Reshaping a nanobody against a tetratricopeptide repeat protein

The starting design is a nanobody that lays its CDR3 loop across the helices of a tetratricopeptide repeat protein from Megasphaera stantonii, possibly one domain of it. All structures and binding effects here are computed, not measured.

Target: MRPQNNLGYLYEMGKGVEKDEARAAALYEQAAFAGDGPAQNNLGQLYRDGRGVAQDLQQAAYWFALSAASGYTEGIKNYIHALEHGEGVRQDTQQAAYWHNMLHELEKP

Starting design: QVQLVESGGGLVQAGDSLRLSCAASGRTFSNSAMGWFRQALGKEREFVAVINWSGDSTYYTDSVKGRFTISRDNAKNTVYLQMNSLKPEDTAVYYCARTPVRVRFPVADPILYLYWGQGTQVTVSS

This is the structural model for those sequences.
């Protein structure tokens, strides 16, 4: 994880600092453009929920897709949900099945 | 800015081969996945083939498996699509595309591809 992602989380939750979701989003964005899968997922969640940024399901799906492509399992789960329900992306059960298989392979004991 | 330029399209007959090239210029994204998508007249853009940054992982749409081969030359920042046994159904504008960041898995979803070329027409007559 990048330091910006860790600091973003502290601002998102208000841990040791006053809660500031807009600042959290800005810090996550820096890490997300650097390719950090956890930050991409966290930024996607803020866009999905409209926290710190105006709600934008297309941006959420975009960042979840990049997080999934990084191999971050929470990002894969969030992107599967978006694909199955058409949230910010056209519903696509075939692509969802692809990501279900990838999640299964990554979580093998 | 990243600029992508496709070449190699044209008019051919069924059964012929073509090789498409896509050269990238501007900022280098050596860690990007690169892909080919196509759009036939009146249809949605569809995934054709994608290759990860190292070239060791590829993924193809079912209708082109065994006929098309994607490859890349990272020294030239170029991706290729070798298209064999062409069919009239392959007629489309072919676009190359790149992800903005490193990805671990080559995926078919166009949402991942921020940079797109202008396209090159491939027309396959019967």
């Amino acid at each position: 994880m990048r330091p910006q992602n860790n600091l973003g989380y502290l601002y998102e939750m208000g841990k040791g600092v006053e809660k500031d979701e807009a600042r959290a989003a800005a810090l996550y964005e820096q890490a997300a453009f650097a390719g950090d899968g956890p930050a991409q997922n966290n930024l996607g969640q803020l866009y999905r929920d409209g926290r710190g940024v105006a709600q934008d399901l297309q941006q959420a799906a975009y960042w979840f897709a990049l997080s999934a492509a990084s191999g971050y399992t929470e990002g894969i789960k969030n992107y599967i949900h978006a694909l199955e329900h058409g949230e910010g992306v056209r519903q696509d059960t075939q692509q969802a099945a692809y990501w279900h298989n990838m999640l299964h392979e990554l979580e093998k004991p | 800015q990243v600029q992508l330029v496709e070449s190699g399209g044209g008019l051919v007959q069924a059964g012929d081969s073509l090789r498409l090239s896509c050269a990238a210029s501007g900022r280098t994204f050596s860690n990007s996945a690169m892909g080919w998508f196509r759009q036939a007249l009146g249809k949605e853009r569809e995934f054709v083939a994608v290759i990860n940054w190292s070239g060791d992982s590829t993924y193809y749409t079912d209708s082109v498996k065994g006929r098309f081969t994607i490859s890349r030359d990272n020294a030239k920042n170029t991706v290729y699509l070798q298209m064999n046994s062409l069919k009239p159904e392959d007629t489309a504008v072919y676009y190359c595309a790149r992800t903005p960041v490193r990805v671990r898995f080559p995926v078919a979803d166009p949402i991942l591809y921020l940079y797109w070329g202008q396209g090159t027409q491939v027309t396959v007559s019967s």

Binder R104 and F105 form backbone-to-backbone hydrogen bonds with target A69, and nonpolar CDR3 side chains cover the surrounding surface. Binder D109 hydrogen-bonds to target Y79, while framework E44 forms a salt bridge with target R90. Each candidate mutates the template, the best binder so far, and is compared with it.

Q: Binder V101 touches target F33 and G35, R104 meets target A69 and S70, and I111 rests on target A61 and Y62. What do V101G, R104I and I111V do together?

A: Computed binding goes down, and the template stays. No reliable pose emerges. Trimming two nonpolar contacts may contribute, but the three effects cannot be separated.

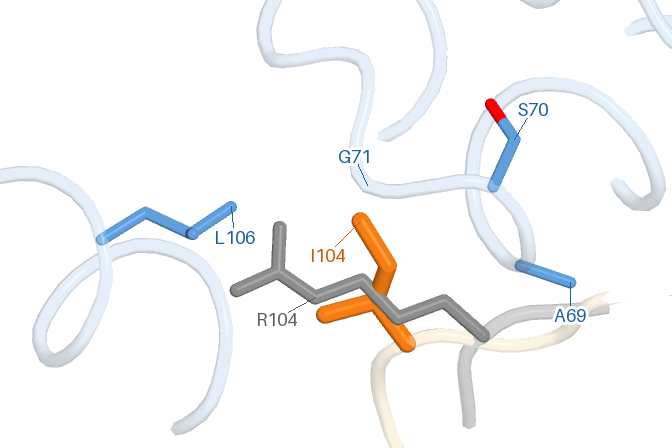
R104I near target A69, S70, G71 and L106, with the old side chain gray, the new one orange and target residues blue. Only one of the repeated predictions is pictured each time, with dashes for its possible hydrogen bonds; only those that persist from model to model count as bonds in the text.

Q: What about R104G alone, at the position that bonds to target A69 and leans on target S70?

A: This is a predicted loss, with no dependable pose, and is dropped. Although the hydrogen bond uses only backbone atoms, the arginine side chain may help hold the loop in position.

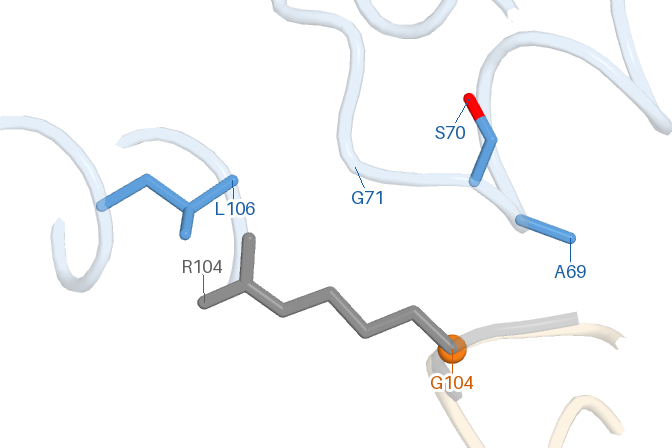
R104G beside target A69, S70, G71 and L106.

Q: Binder P100 touches target L66, F105 meets target A69, G71, M102 and L106, and I111 contacts target A61 and Y62. How do P100W, F105V and I111Y fare?

A: They are expected to reduce affinity and are set aside. The binder's placement is uncertain. Two bulkier residues could crowd the surface, while valine could leave the former ring site underfilled.

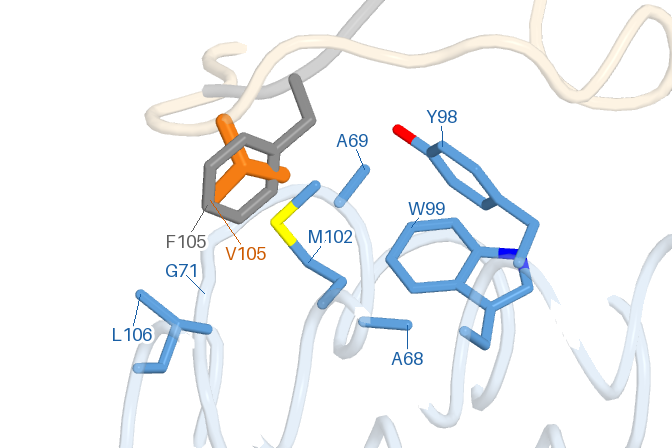
F105V with target A69, G71, M102 and L106 among its neighbors.

Q: Binder V103 lies on target A69, I111 lies on target A61 and Y62, and L114 grazes that same tyrosine. What follows from V103T, I111L and L114I?

A: Computed binding is about the same, so the template stands. T103 still meets target A69, while L111 and I114 only brush target Y62. Binder V107 and L112 each exchange one target partner for another, suggesting that the loop can absorb these similarly sized replacements.

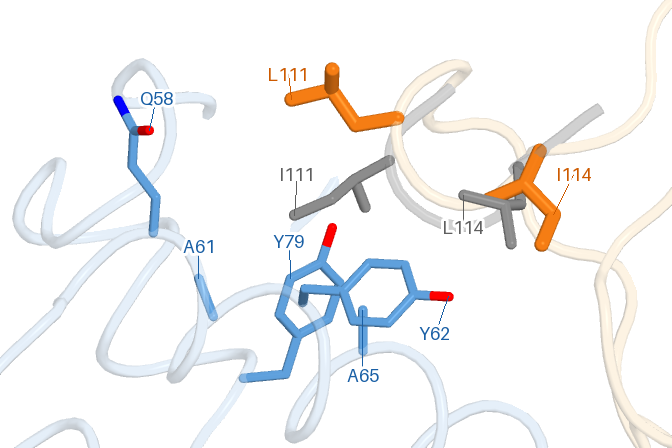
I111L and L114I near target Q58, A61, Y62, A65 and Y79.

Q: Binder F105 bonds to target A69 and covers target G71, M102 and L106, while P106 and L114 skim target Y98 and Y62, respectively. What happens with F105Y, P106A and L114K?

A: A predicted gain makes this the template. Y105 keeps the backbone bond and contacts target S70, G71 and M102. The A106 backbone hydrogen-bonds to target Y98, and K114 has no stable partner. Binder Y59 also reaches target Y98, and D109 adds a bond to target Q95, though some nonpolar contacts lapse. Replacing proline frees a backbone NH and relaxes the chain, which may help, but no mutation is tested alone.

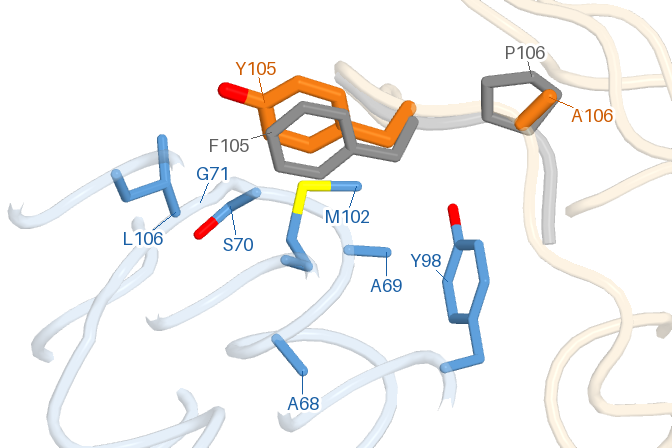
F105Y and P106A with target residues including A69, S70, G71, Y98 and M102.

Q: Binder Y59 now rests on target Y98, and D109 hydrogen-bonds to target Y79, Q95 and W99. Where do Y59I and D109Q lead?

A: Computed binding goes down, and neither is kept. I59 still touches target Y98, and Q109 bonds to target Y79 and Q95 but not W99. That missing bond or the smaller residue at 59 could matter.

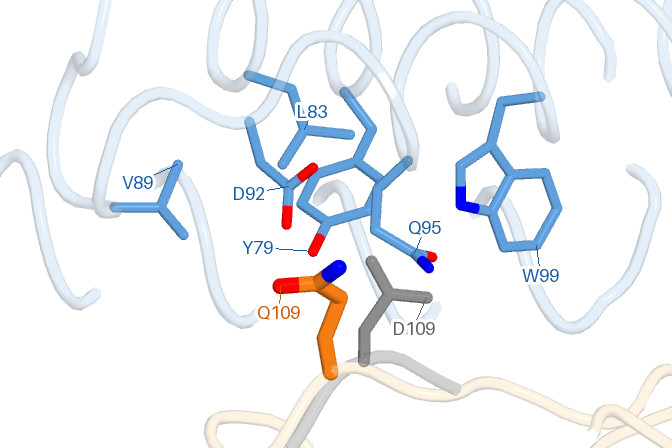
D109Q among target Y79, L83, V89, D92, Q95 and W99.

Q: What if that same aspartate, bonded to target Y79, Q95 and W99, changes alone through D109L?

A: The mutation is expected to enhance affinity and joins the template. The pose shifts, and L109 lightly touches target A61, Y62, A65, Y79 and V89. Binder Y59, D62 and Y105 gain contacts with target Q94, Q95 or W99, while binder V101 and L112 give up some packing. This largely nonpolar patch may suit leucine better than a polar group, whose hydrogen bonds must repay the cost of shedding water.

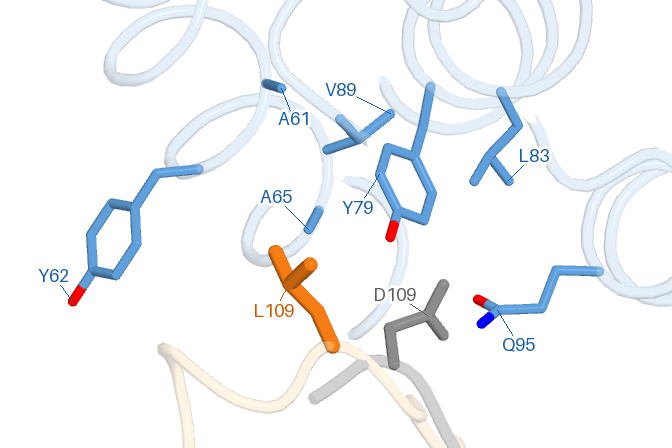
D109L amid target A61, Y62, A65, Y79, L83, V89 and Q95.

Q: Binder M34 has no regular target contact, Y105 spans target A69 to G71, W99, M102 and L106, and V107 touches target A69 and W99. What do M34S, Y105A and V107L bring?

A: They bring a large predicted loss, and the candidate is discarded. In a shifted pose, A105 retains only its backbone bond, and neither S34 nor L107 holds a target contact. Removing the aromatic ring is a likely cause, though it is not isolated.

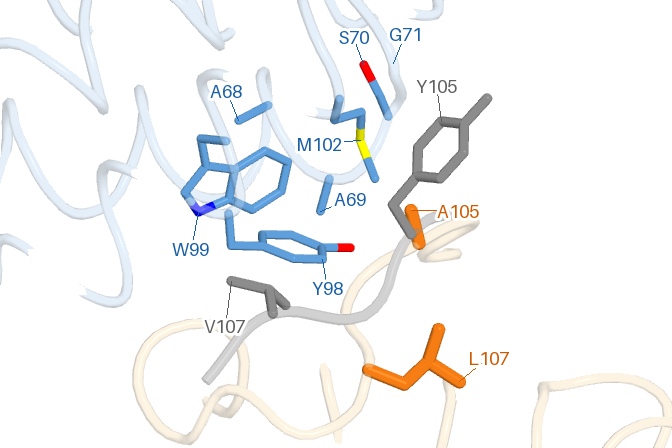
Y105A and V107L near target residues including A69, G71, W99 and M102.

Q: Neither binder S32 in CDR1 nor P110 in CDR3 consistently touches the target. How does a candidate with S32A and P110E compare?

A: Computed binding goes up, and both carry forward. Neither new residue engages the target, so the contacts do not explain the gain.

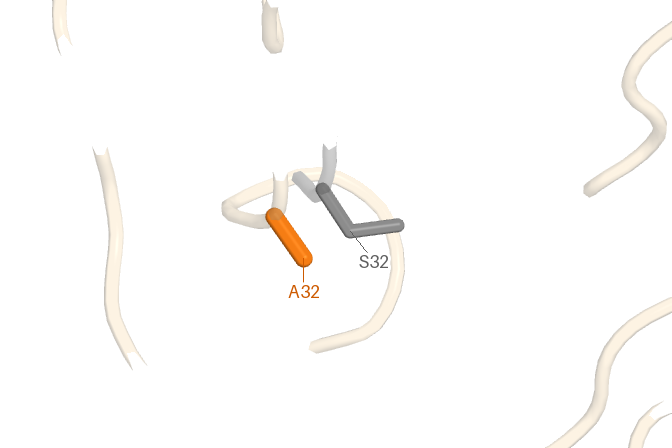
S32A, with no target residue close enough to draw.

Q: Binder N31 and M34, both in CDR1, also lack lasting target contacts. What is the effect of N31R and M34S?

A: The pair gives a predicted gain and enters the template, again with no new contact to account for it. M34S has now appeared in both a losing and a winning candidate, so a group's result is a poor verdict on any one member.

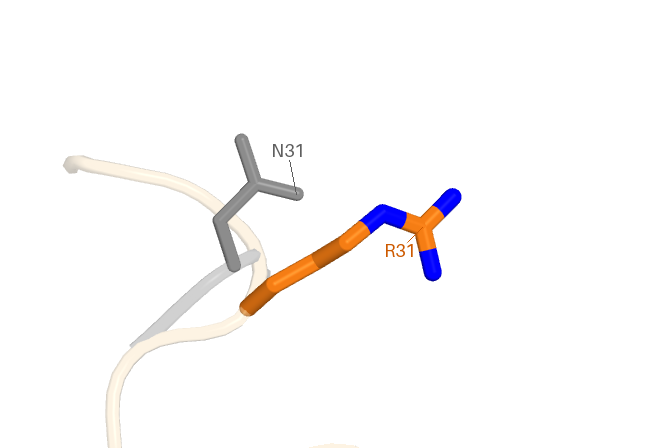
N31R, with no target residue in drawing range.

Q: Binder S30 and R102 have no steady partners on the target. What comes of S30R and R102T?

A: Predicted binding holds about level, and the template is unchanged. Neither new residue finds a partner, although binder L112 regains contact with target A65.

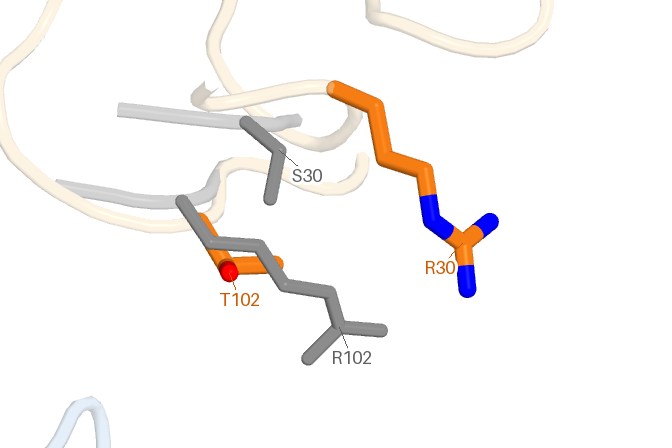
R102T and S30R, with no target residue near enough to show.

Q: Binder V107 sits against target A69 and W99, and L112 against target Y62 and L66. How does the design respond to V107D and L112Q?

A: Computed binding goes down sharply, no convincing pose is found, and the pair is rejected. A charge and a polar amide are probably poor matches for these nonpolar surfaces.

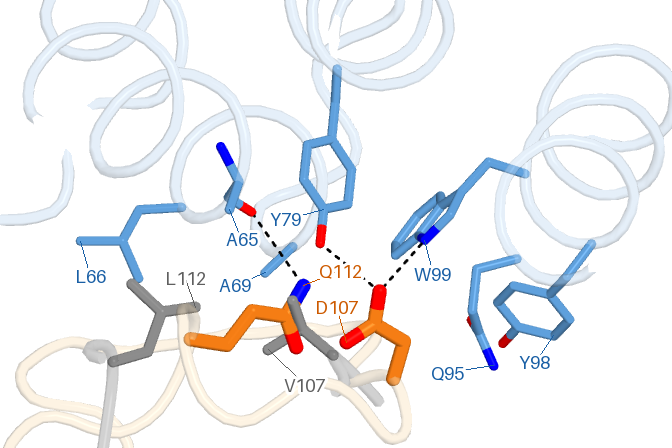
V107D and L112Q with target residues including A65, L66, A69 and W99.

Q: Binder Y59 contacts target Q94, Q95 and Y98, Y105 covers target A69 to G71, W99 and M102, and L109 now meets target V89. What about Y59K, Y105N and L109Y?

A: The predicted loss is large, and the template stays. Without a trustworthy pose, one can only suspect the removal of two aromatic contacts or crowding at 109.

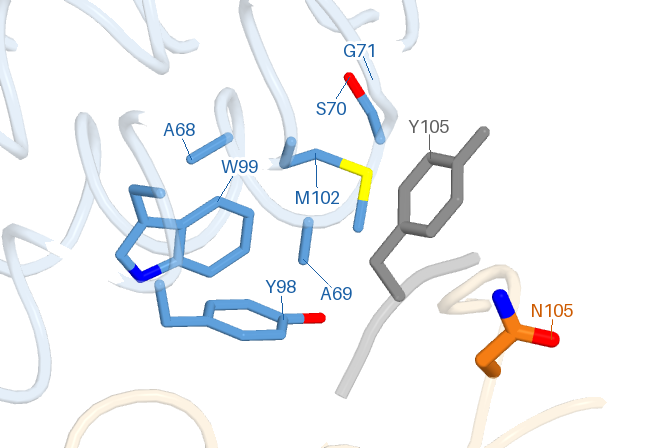
Y105N near target residues including A69, S70, G71, W99 and M102.

Q: Binder F29, S30 and R102 make no persistent target contacts. What happens when F29I accompanies S30R and R102T?

A: There is essentially no predicted change, and the mutations are not adopted. All three positions still lack stable target partners.

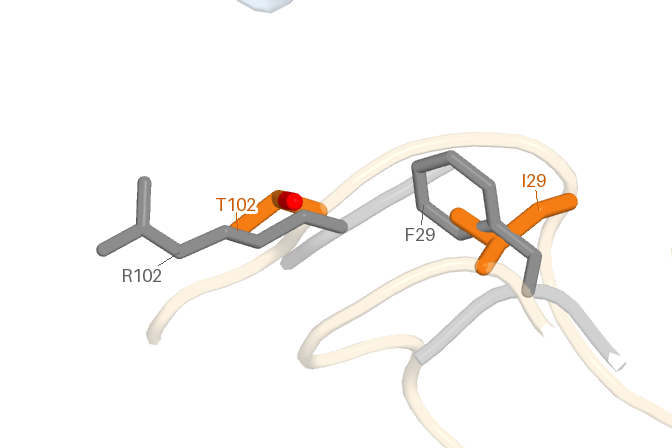
R102T and F29I, with no target residue close enough to include.

Q: Binder R104 meets target A69 and S70, V107 meets target A69 and W99, and L109 touches target V89. How do R104V, V107W and L109H turn out?

A: They are expected to reduce affinity greatly and are left behind. The binder cannot be placed reliably. Losing the arginine, adding tryptophan's bulk and making 109 more polar could each contribute.

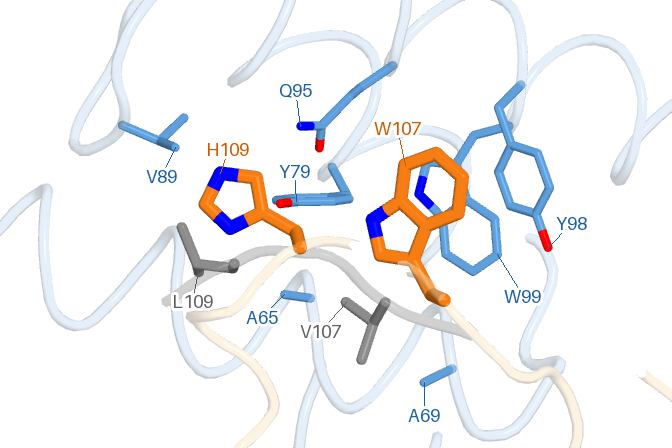
V107W and L109H beside target residues including A69, Y79, V89 and W99.

Q: Binder S30 and A33 have no settled target contacts, while V107 rests on target A69 and W99. What results from S30R, A33D and V107L?

A: Computed binding goes up, and this becomes the template. R30 grazes target F33 and A34, while D33 and L107 hold no target contact. The pose shifts, bringing binder P100 onto target F33 and L66 and binder V101 onto target F33. Binder Y59 loses its bond to target Q94 and its packing against target Q95 and Y98. The benefit may come from this reseating more than from any new side chain's own contacts.

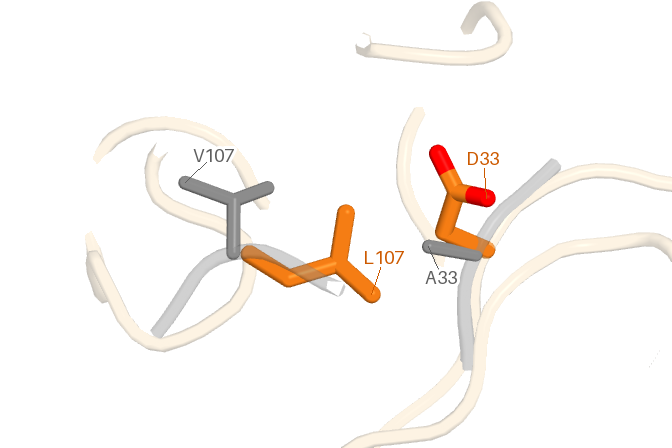
V107L and A33D, with the old binder laid onto the new pose and no target residue near enough to draw.

Q: Binder P100 now contacts target F33 and L66, Y105 covers target A69 to G71 and M102, and I111 touches target Y62 and A65. What do P100V, Y105D and I111T do?

A: A large predicted loss rules the candidate out, and its pose is unresolved. Smaller polar residues at 105 and 111 plausibly sacrifice packing, and replacing proline may alter the loop's shape.

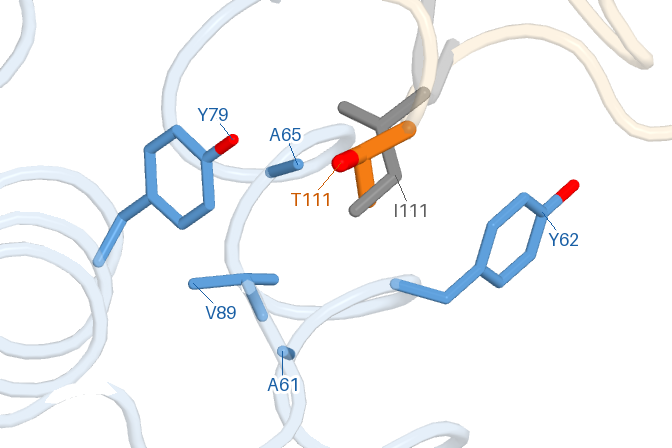
I111T near target A61, Y62, A65, Y79 and V89.

Q: Binder L112 nestles against target A65, L66 and A69. How does L112M alone compare?

A: Computed binding goes down steeply, so leucine stays. M112 touches the same residues, but binder L109 loses its packing against target Y79. The contacts hardly explain so large an effect. Branched leucine may fit this helix more snugly than flexible methionine.

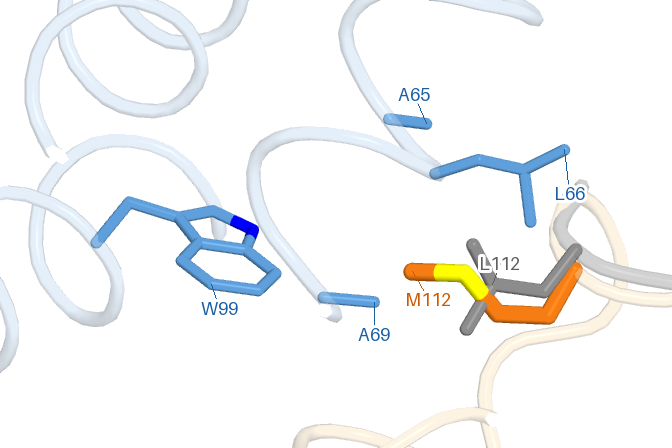
L112M beside target A65, L66, A69 and W99.

Q: Binder A106 lies on target W99, L109 on target Y79 and Q95, and I111 on target Y62 and A65. What follows from A106Q, L109F and I111L?

A: The result is a large predicted loss with no credible pose, and the template is retained. I111L was tolerated in an earlier combination, so added bulk at 106 or 109 seems the likelier cause.

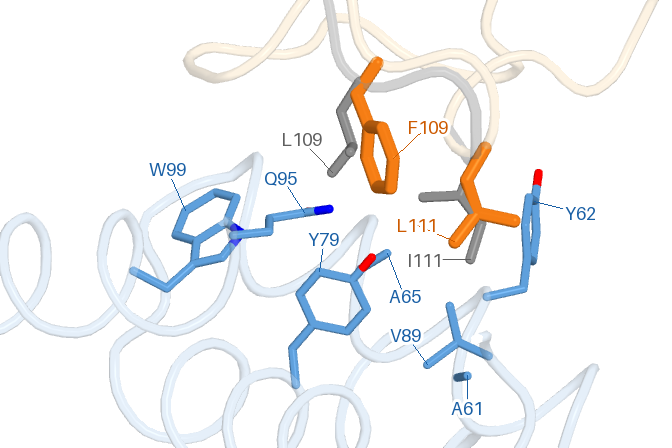
I111L and L109F with target residues including Y62, A65, Y79 and Q95.

The best design overall carries S30R, N31R, S32A, A33D, M34S, F105Y, P106A, V107L, D109L, P110E and L114K. It is predicted to bind far better than the starting design, and its interface is modelled with confidence.

Final design: QVQLVESGGGLVQAGDSLRLSCAASGRTFRRADSGWFRQALGKEREFVAVINWSGDSTYYTDSVKGRFTISRDNAKNTVYLQMNSLKPEDTAVYYCARTPVRVRYALALEILYKYWGQGTQVTVSS

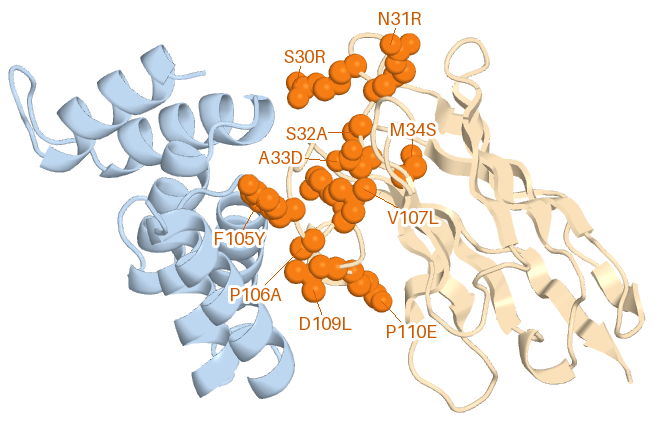
The whole final complex, with the target pale blue, the binder pale orange and side chains that differ from the start as orange spheres.

The predictions favor a largely nonpolar CDR3 face anchored to target A69 by the backbones of binder 104 and 105. They prefer arginine at 104 and an aromatic ring at 105, lying over target G71 and M102. Binder P100 and V101 cover the patch around target F33, joined by K114, while V103 meets target A69 and a small A106 sits on target W99. Framework E44 pairs with target R90.

Branched aliphatic side chains are favored along the rest of the contact: leucine at 109 against target Y79 and Q95, isoleucine at 111 against target Y62 and A65, and leucine at 112 against target A65, L66 and A69. Single mutations support the choices at 104, 109 and 112. The CDR1 mutations and P110E accompany predicted gains with little or no direct contact.

The predictions argue against glycine at 104, aspartate at 109 and methionine at 112. Less directly, because the evidence comes from combined mutations, they also discourage removing the ring at 105, putting aspartate or tryptophan at 107, placing a ring at 109, and making 111 or 112 polar.